# Nanobody replacements against a TfoX N-terminal domain-containing protein

The target is a TfoX N-terminal domain-containing protein from Planctomycetota.

Target sequence: MAYNEEISSRIFRLLRRRKGLSGKKMFGGFAYLLHGNLCCGVRDDYLILRVGPDAYQQFLQSPHTREFAPAGRVMRGWVVVEQEGFEGEDDLQRLITQAVDFTLSLPPKDAA

Starting nanobody, numbered sequentially rather than by an antibody scheme: QGQLVESGGGLVQPGGSLRLSCADAGDISGAYYLAWYRQAPGKERELVARINFLGGTNYADFVKGRFTISRDNAKSTLYLQMNSLKPEDTAMYYCARSDYVSKTGRTYRYWGQGTRVTVSA

Here is the predicted structure of the unmutated complex.
Amino acid sequence: MAYNEEISSRIFRLLRRRKGLSGKKMFGGFAYLLHGNLCCGVRDDYLILRVGPDAYQQFLQSPHTREFAPAGRVMRGWVVVEQEGFEGEDDLQRLITQAVDFTLSLPPKDAA
Amino acid sequence: QGQLVESGGGLVQPGGSLRLSCADAGDISGAYYLAWYRQAPGKERELVARINFLGGTNYADFVKGRFTISRDNAKSTLYLQMNSLKPEDTAMYYCARSDYVSKTGRTYRYWGQGTRVTVSA
Repeated sequence: MAYNEEISSRIFRLLRRRKGLSGKKMFGGFAYLLHGNLCCGVRDDYLILRVGPDAYQQFLQSPHTREFAPAGRVMRGWVVVEQEGFEGEDDLQRLITQAVDFTLSLPPKDAA
Repeated sequence: QGQLVESGGGLVQPGGSLRLSCADAGDISGAYYLAWYRQAPGKERELVARINFLGGTNYADFVKGRFTISRDNAKSTLYLQMNSLKPEDTAMYYCARSDYVSKTGRTYRYWGQGTRVTVSA
């Protein structure tokens, strides 16, 4: 399983000061968690975002954005953004902030 | 000037051990990669070991299980435990820190001044 570490490190720089940050290999790539809740990740050269059910359909209308369907099953509330959609740091920051805001609205799962 | 200060080098006999330390005045928990490099006289600087923000490690082939990289985030310190030292390990040892990976690869922006390791009878 592979993921672009340049992309992962750009996400890390945005998240590294947040409490509850952890990471693990998931979705055939790498995922970041906040307080035990999956937030975002990277596989190959694309970004995976948890935006939640309320923002989901609006996010799908964005350029370079598509459904996240690992193993062929669509995960509602999750989107994939192709590299063209986050080449700029401002674009990446905006996208990651959306995923963080949703993820922090969830009850924490981690005990530590 | 680097924020990284190495210590623990010295003269040691073949087969001996040393533990190198690298103190980072900044918080090392924010580093994506930390690494040890070495440079022998007349040679290019080469990777010895690296450790990522999750604790995953990689070692140069010449290490062959003799060295262990580790980090202690609470003390903001990177370590290299060096066992079974050989004369060819004689070099200046540098710690390095990267906060990101560039499109061309791993880019270490912060370097220490180095600590000397000499392995001789």

Every structure and binding outcome here is predicted, and none is measured.

## CDR1 and CDR3 along the target's helix

Binder Ser29 grazes target Phe12, and binder Ser102 grazes target Glu6. How does S29L with S102P compare with the starting design, the first incumbent? It probably underperforms. No reliable pose emerges, and neither replacement can be blamed alone.

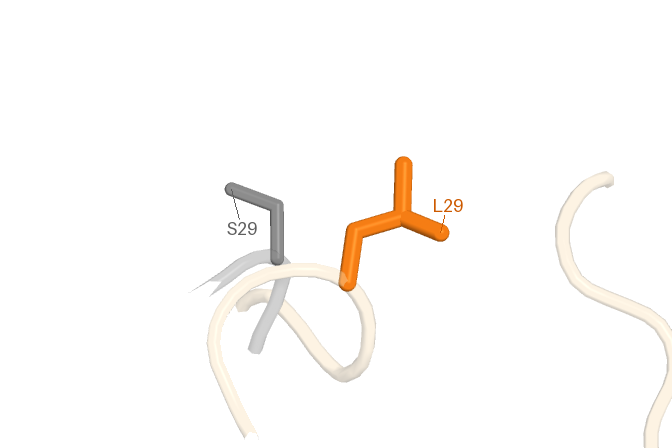
S29L, with no target residue near enough to draw; close-ups show old side chains in gray, new ones in orange and target residues in blue. Dashes in these pictures mark polar contacts in a single prediction; the discussion ignores those that don't recur across predictions.

Binder Asp99 rests against target Arg16 in a salt bridge. How would you describe the impact of D99S? Strongly negative, most likely. The mutant has no dependable pose, perhaps because neutral serine cannot offset the repulsion between binder Arg97 and target Arg16.

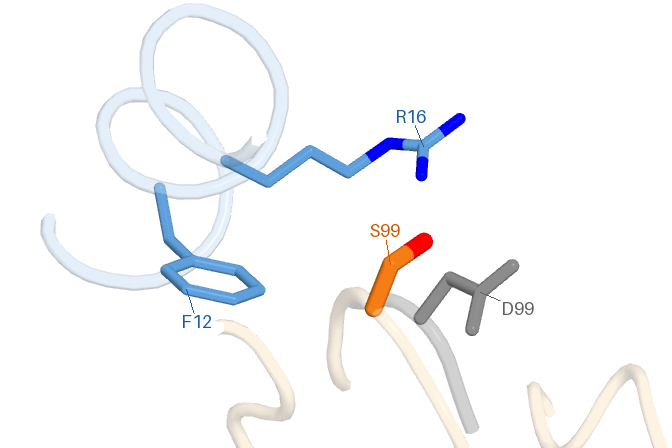
D99S beside target Phe12 and Arg16.

Binder Tyr32 hydrogen-bonds to target Glu5 and Ser8 and lies against Ser8, Ser9 and Phe12. Does Y32N bring stronger binding? No, predicted binding weakens sharply, and the pose becomes uncertain. Asparagine is probably too short to reproduce both the ring's packing and the hydroxyl's bonds.

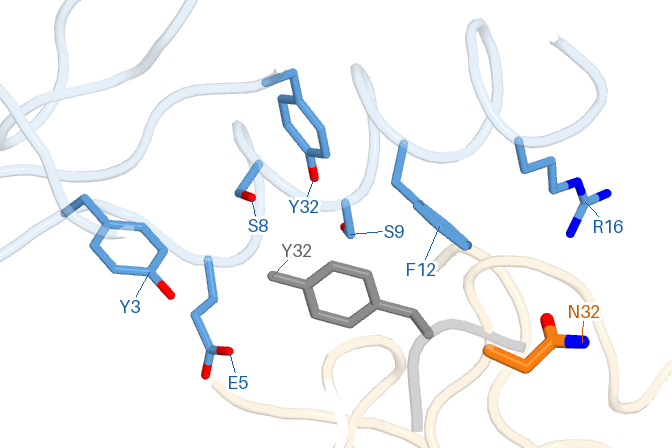
Y32N laid onto the earlier pose, with target residues including Glu5, Ser8, Ser9 and Phe12.

## CDR2 at the target's strands, and the neighboring loops

Binder Leu54 sits against target Gly23 and Phe30. Does L54I undermine what the incumbent does well? No, it is predicted to build on it, and Ile54 is carried forward. Its partners are unchanged, so contacts alone do not explain the gain; branching nearer the backbone may fit better.

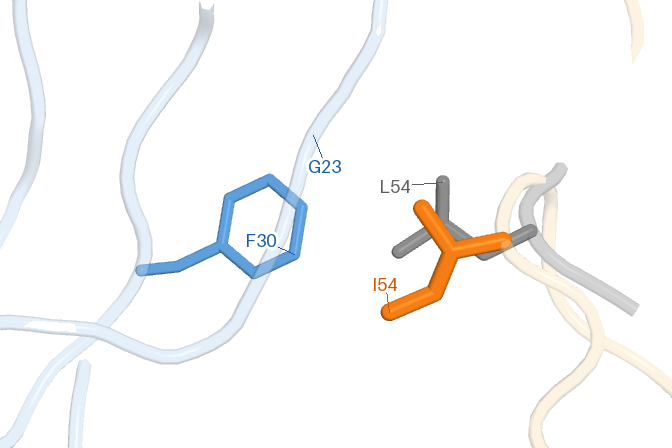
L54I beside target Gly23 and Phe30.

Binder Thr104, in CDR3, makes no lasting target contact. Would the T104S mutant bind better or worse than the incumbent? Neither; the prediction is about the same. Serine also stays clear of the target, and Thr104 remains.

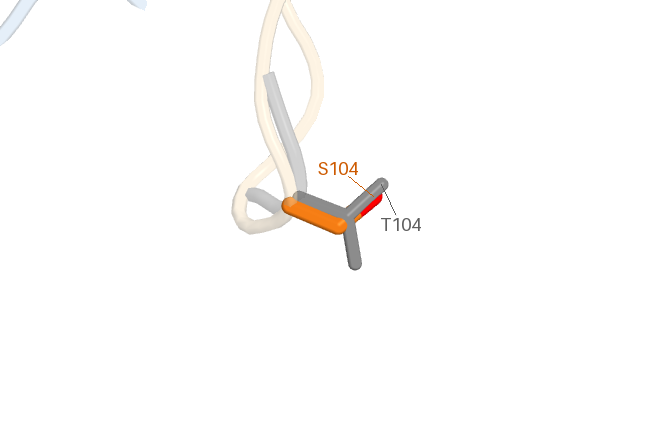
T104S, with no target residue near enough to draw.

Binder Phe53 nestles among target Phe12, Phe30 and Tyr32. Is F53L likely to make the binder stickier? No, likely far less sticky. No convincing pose results, suggesting that this aromatic cluster needs a broad, flat ring that leucine cannot imitate.

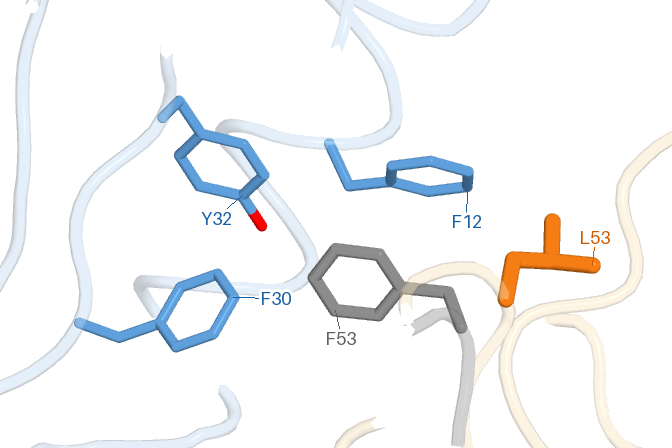
F53L beside target Phe12, Phe30 and Tyr32.

Binder Tyr33 touches and hydrogen-bonds to target Glu5, while binder Phe53 occupies the aromatic cluster. How does Y33H with F53D compare with the incumbent? It probably falls far short, with no trustworthy pose. Burying a charge among rings is a plausible cost, though neither replacement is isolated.

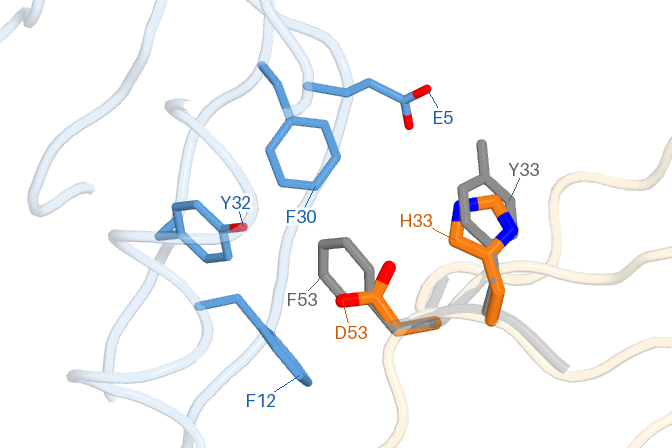
F53D and Y33H laid onto the earlier pose, with target Glu5, Phe12, Phe30 and Tyr32.

What impact does F53I have, replacing the same ring against target Phe12, Phe30 and Tyr32? Strongly negative, most likely. The pose is again unresolved. As with leucine, hydrophobicity seems insufficient without the ring's shape.

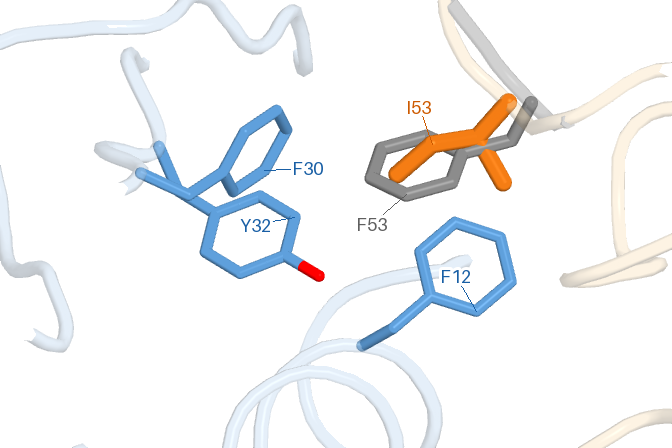
F53I beside target Phe12, Phe30 and Tyr32.

## Loop positions facing the helix

Binder Ser29 only brushes target Phe12. Does S29W bring stronger binding? No, modelled binding weakens. Tryptophan merely skims target Phe12 and Arg16, while binder Val101 loses contact with target Glu6. The extra bulk apparently finds nothing to fill.

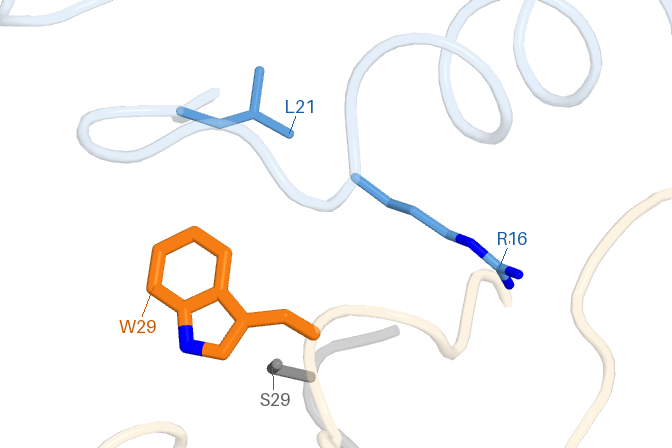
S29W beside target Arg16 and Leu21.

Binder Lys103 leans on target Glu6. Does K103I undermine the incumbent? No, it is expected to keep pace, and Lys103 stays. Isoleucine keeps the contact and adds a backbone hydrogen bond to target Glu6, while binder Val101 loses touch with that glutamate. Lysine's charge seems dispensable.

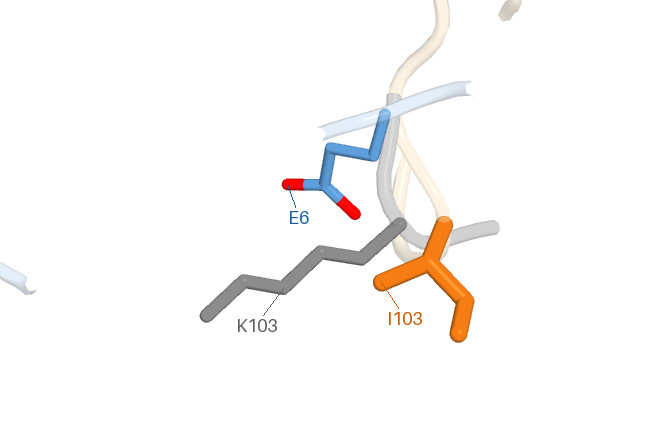
K103I beside target Glu6.

Binder Val101 lies against target Glu5, Glu6 and Ser9, its backbone hydrogen-bonding to Ser9. Would the V101T mutant bind better or worse? Far worse, by prediction. Threonine only grazes target Arg13, and the interface shifts: binder Asn52 gains hydrogen bonds to target Tyr3 and Glu5, but binder Asp99 loses its salt bridge and binder Lys103 leaves target Glu6. Trading a methyl for a hydroxyl probably unseats a nonpolar anchor.

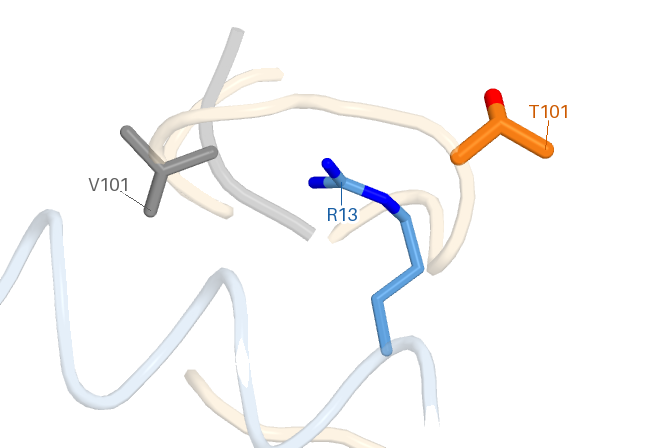
V101T beside target Arg13, with the old binder laid onto the new pose.

## CDR2 together with CDR3

Binder Ile54 contacts target Gly23 and Phe30, and binder Ser102 brushes target Glu6. Is I54S with S102K likely to make the binder stickier? No, likely unchanged, and neither is kept. Ser54 gives up target Phe30 but hydrogen-bonds to the Gly23 backbone, possibly an even trade. Lys102 still only skims target Glu6, and binder Tyr100 gains contact with target Arg10. The replacements' effects cannot be separated.

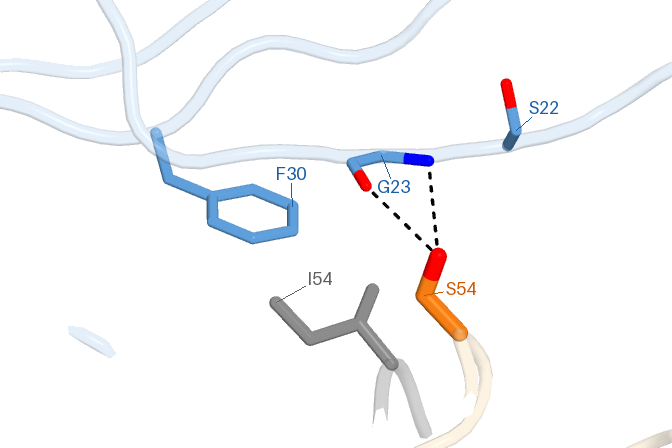
I54S beside target Ser22, Gly23 and Phe30.

Binder Phe53 meets the target's aromatic cluster, and binder Val101 meets its helix around Ser9. How does F53M with V101N compare with the incumbent? It probably underperforms badly, yielding no reliable pose. Losing the ring, making position 101 polar, or both could be responsible.

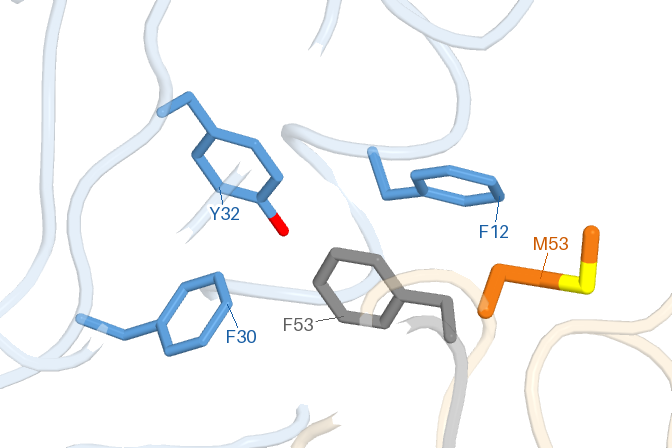
F53M beside target Phe12, Phe30 and Tyr32.

## Around target Glu5

Binder Arg106, in CDR3, forms a salt bridge with target Glu5. How would you describe the impact of R106P? Positive, most likely, and this mutant becomes the incumbent. Proline makes no lasting target contact, and binder Lys103 leaves target Glu6, so contacts do not explain the gain. Proline may stiffen the loop in a useful shape.

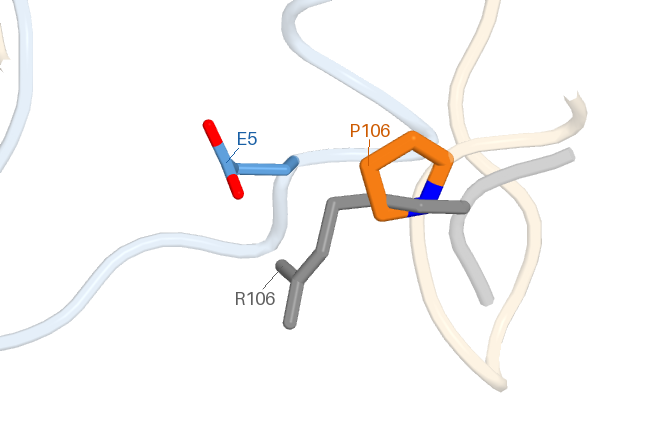
R106P with target Glu5.

Binder Tyr33, in CDR1, touches and hydrogen-bonds to target Glu5. Does Y33L bring stronger binding? Yes, stronger binding is predicted, and Leu33 is kept. Leucine itself has no persistent target contact, but binder Arg50 now forms a salt bridge with target Glu5, binder Asn52 hydrogen-bonds to target Tyr3, and binder Tyr32 reaches target Phe30. Binder Gly30 and Asp99 lose their bonds to target Arg16. Removing the ring may let CDR2 settle closer.

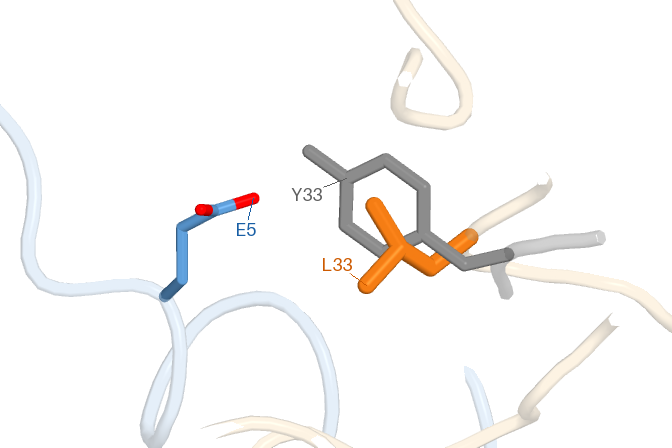
Y33L with target Glu5.

## The strand face and CDR3

In this incumbent, binder Ile54 touches target Tyr3, Gly23, Lys24, Lys25 and Phe30. Does I54Y undermine that arrangement? Yes, severely, according to the prediction. Tyrosine retains only target Gly23 and Phe30, and binder Tyr32 loses its hold on target Glu5 and Phe30. The large ring probably pushes the binder out of position.

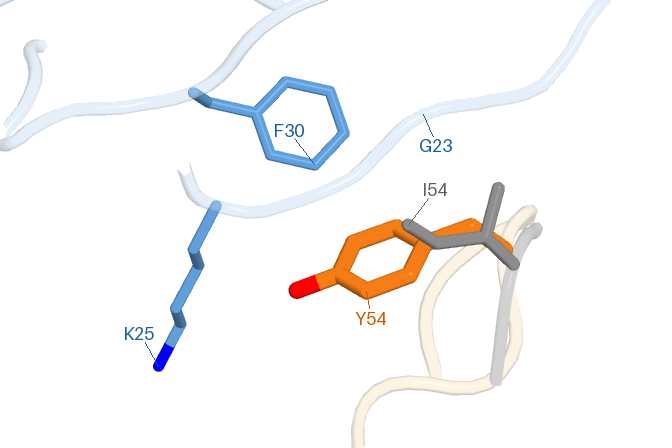
I54Y beside target Gly23, Lys25 and Phe30, with the old binder laid onto the new pose.

Binder Val101 now rests on target Glu5 and Ser9, keeping its backbone bond to Ser9. Would the V101K mutant bind better or worse? Far worse, as modelled. Lysine preserves that bond and forms a salt bridge with target Glu5, but loses the packing against Ser9, and binder Arg50 loses its own bridge. It seems to compete for the glutamate while sacrificing valine's compact, nonpolar fit.

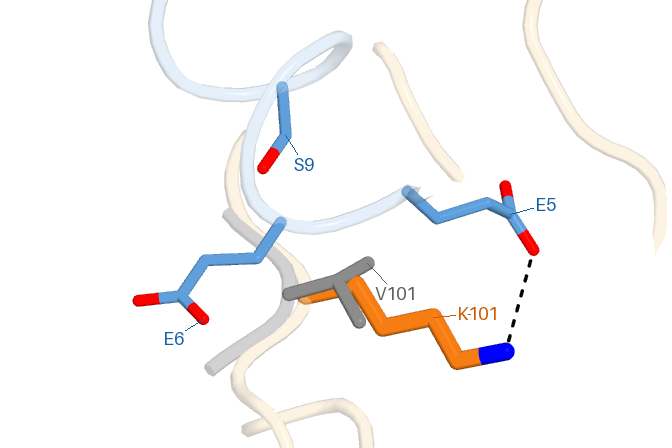
V101K beside target Glu5, Glu6 and Ser9.

Binder Ile54 spans target Tyr3, Gly23 through Lys25, and Phe30. Is I54L likely to make the binder stickier? No, likely far less sticky. Leucine misses target Tyr3 and Lys25, binder Phe53 slips off target Gly23 and Phe30, and binder Tyr32 no longer rests against target Glu5. The position of the branch appears to affect how neighboring rings sit.

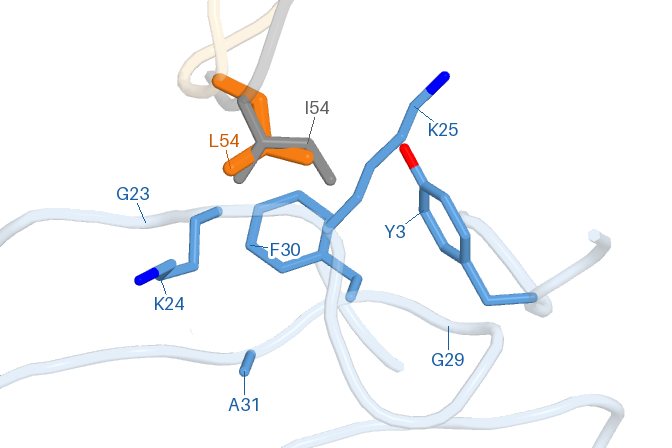
I54L with target residues including Tyr3, Gly23, Lys24, Lys25 and Phe30.

Neither binder Ser98 nor Thr104 touches the target consistently. How does S98T with T104S compare with the incumbent? It probably outperforms it, and both are kept. Neither new residue makes lasting contact, but binder Asp99 regains its salt bridge with target Arg16. Since T104S alone is neutral in an earlier background, Thr98 may be orienting its neighbor, though it is never tested alone.

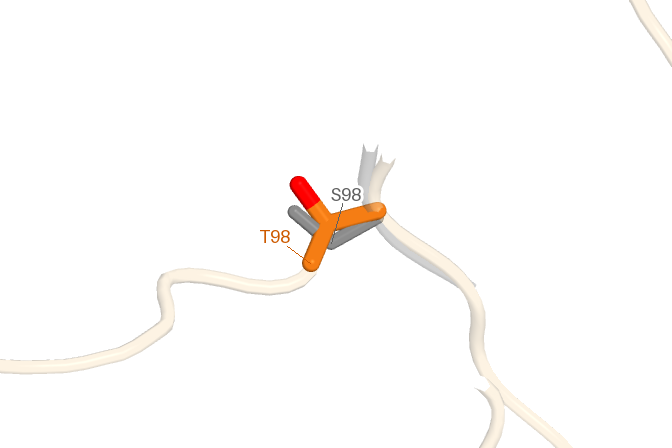
S98T, with no target residue near enough to draw.

## The whole interface

The best design carries Y33L, L54I, S98T, T104S and R106P. It is predicted to bind far better than the start, through a confidently modelled interface.

Final sequence: QGQLVESGGGLVQPGGSLRLSCADAGDISGAYLLAWYRQAPGKERELVARINFIGGTNYADFVKGRFTISRDNAKSTLYLQMNSLKPEDTAMYYCARTDYVSKSGPTYRYWGQGTRVTVSA

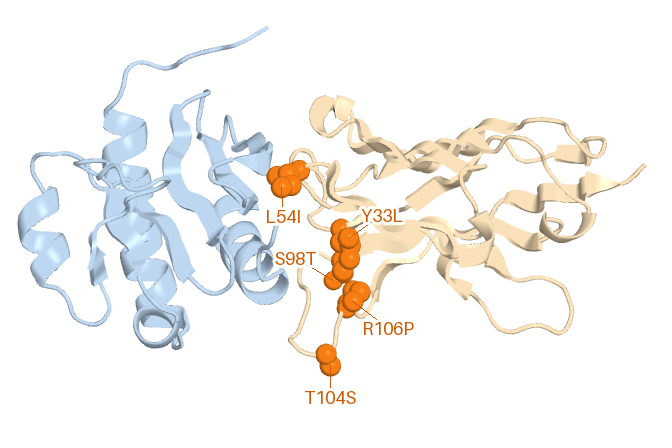
The final complex, with the target pale blue, the binder pale orange and side chains that differ from the start as orange spheres.

The predictions favor aromatic anchors on the binder: Tyr32 hydrogen-bonding along the target's helix, and Phe53 among target Phe12, Phe30 and Tyr32. They also favor binder Ile54 against the strands, compact, nonpolar Val101 against target Ser9, and acidic binder Asp99 opposite target Arg16. Leucine is preferred at binder position 33, with binder Arg50 and Asn52 engaging target Glu5, and proline at binder position 106, even at the cost of a salt bridge.

On the binder, the predictions argue against bulk at 29, losing the ring at 32 or 53, leucine or tyrosine at 54, removing the acid at 99, and polar or charged side chains at 101.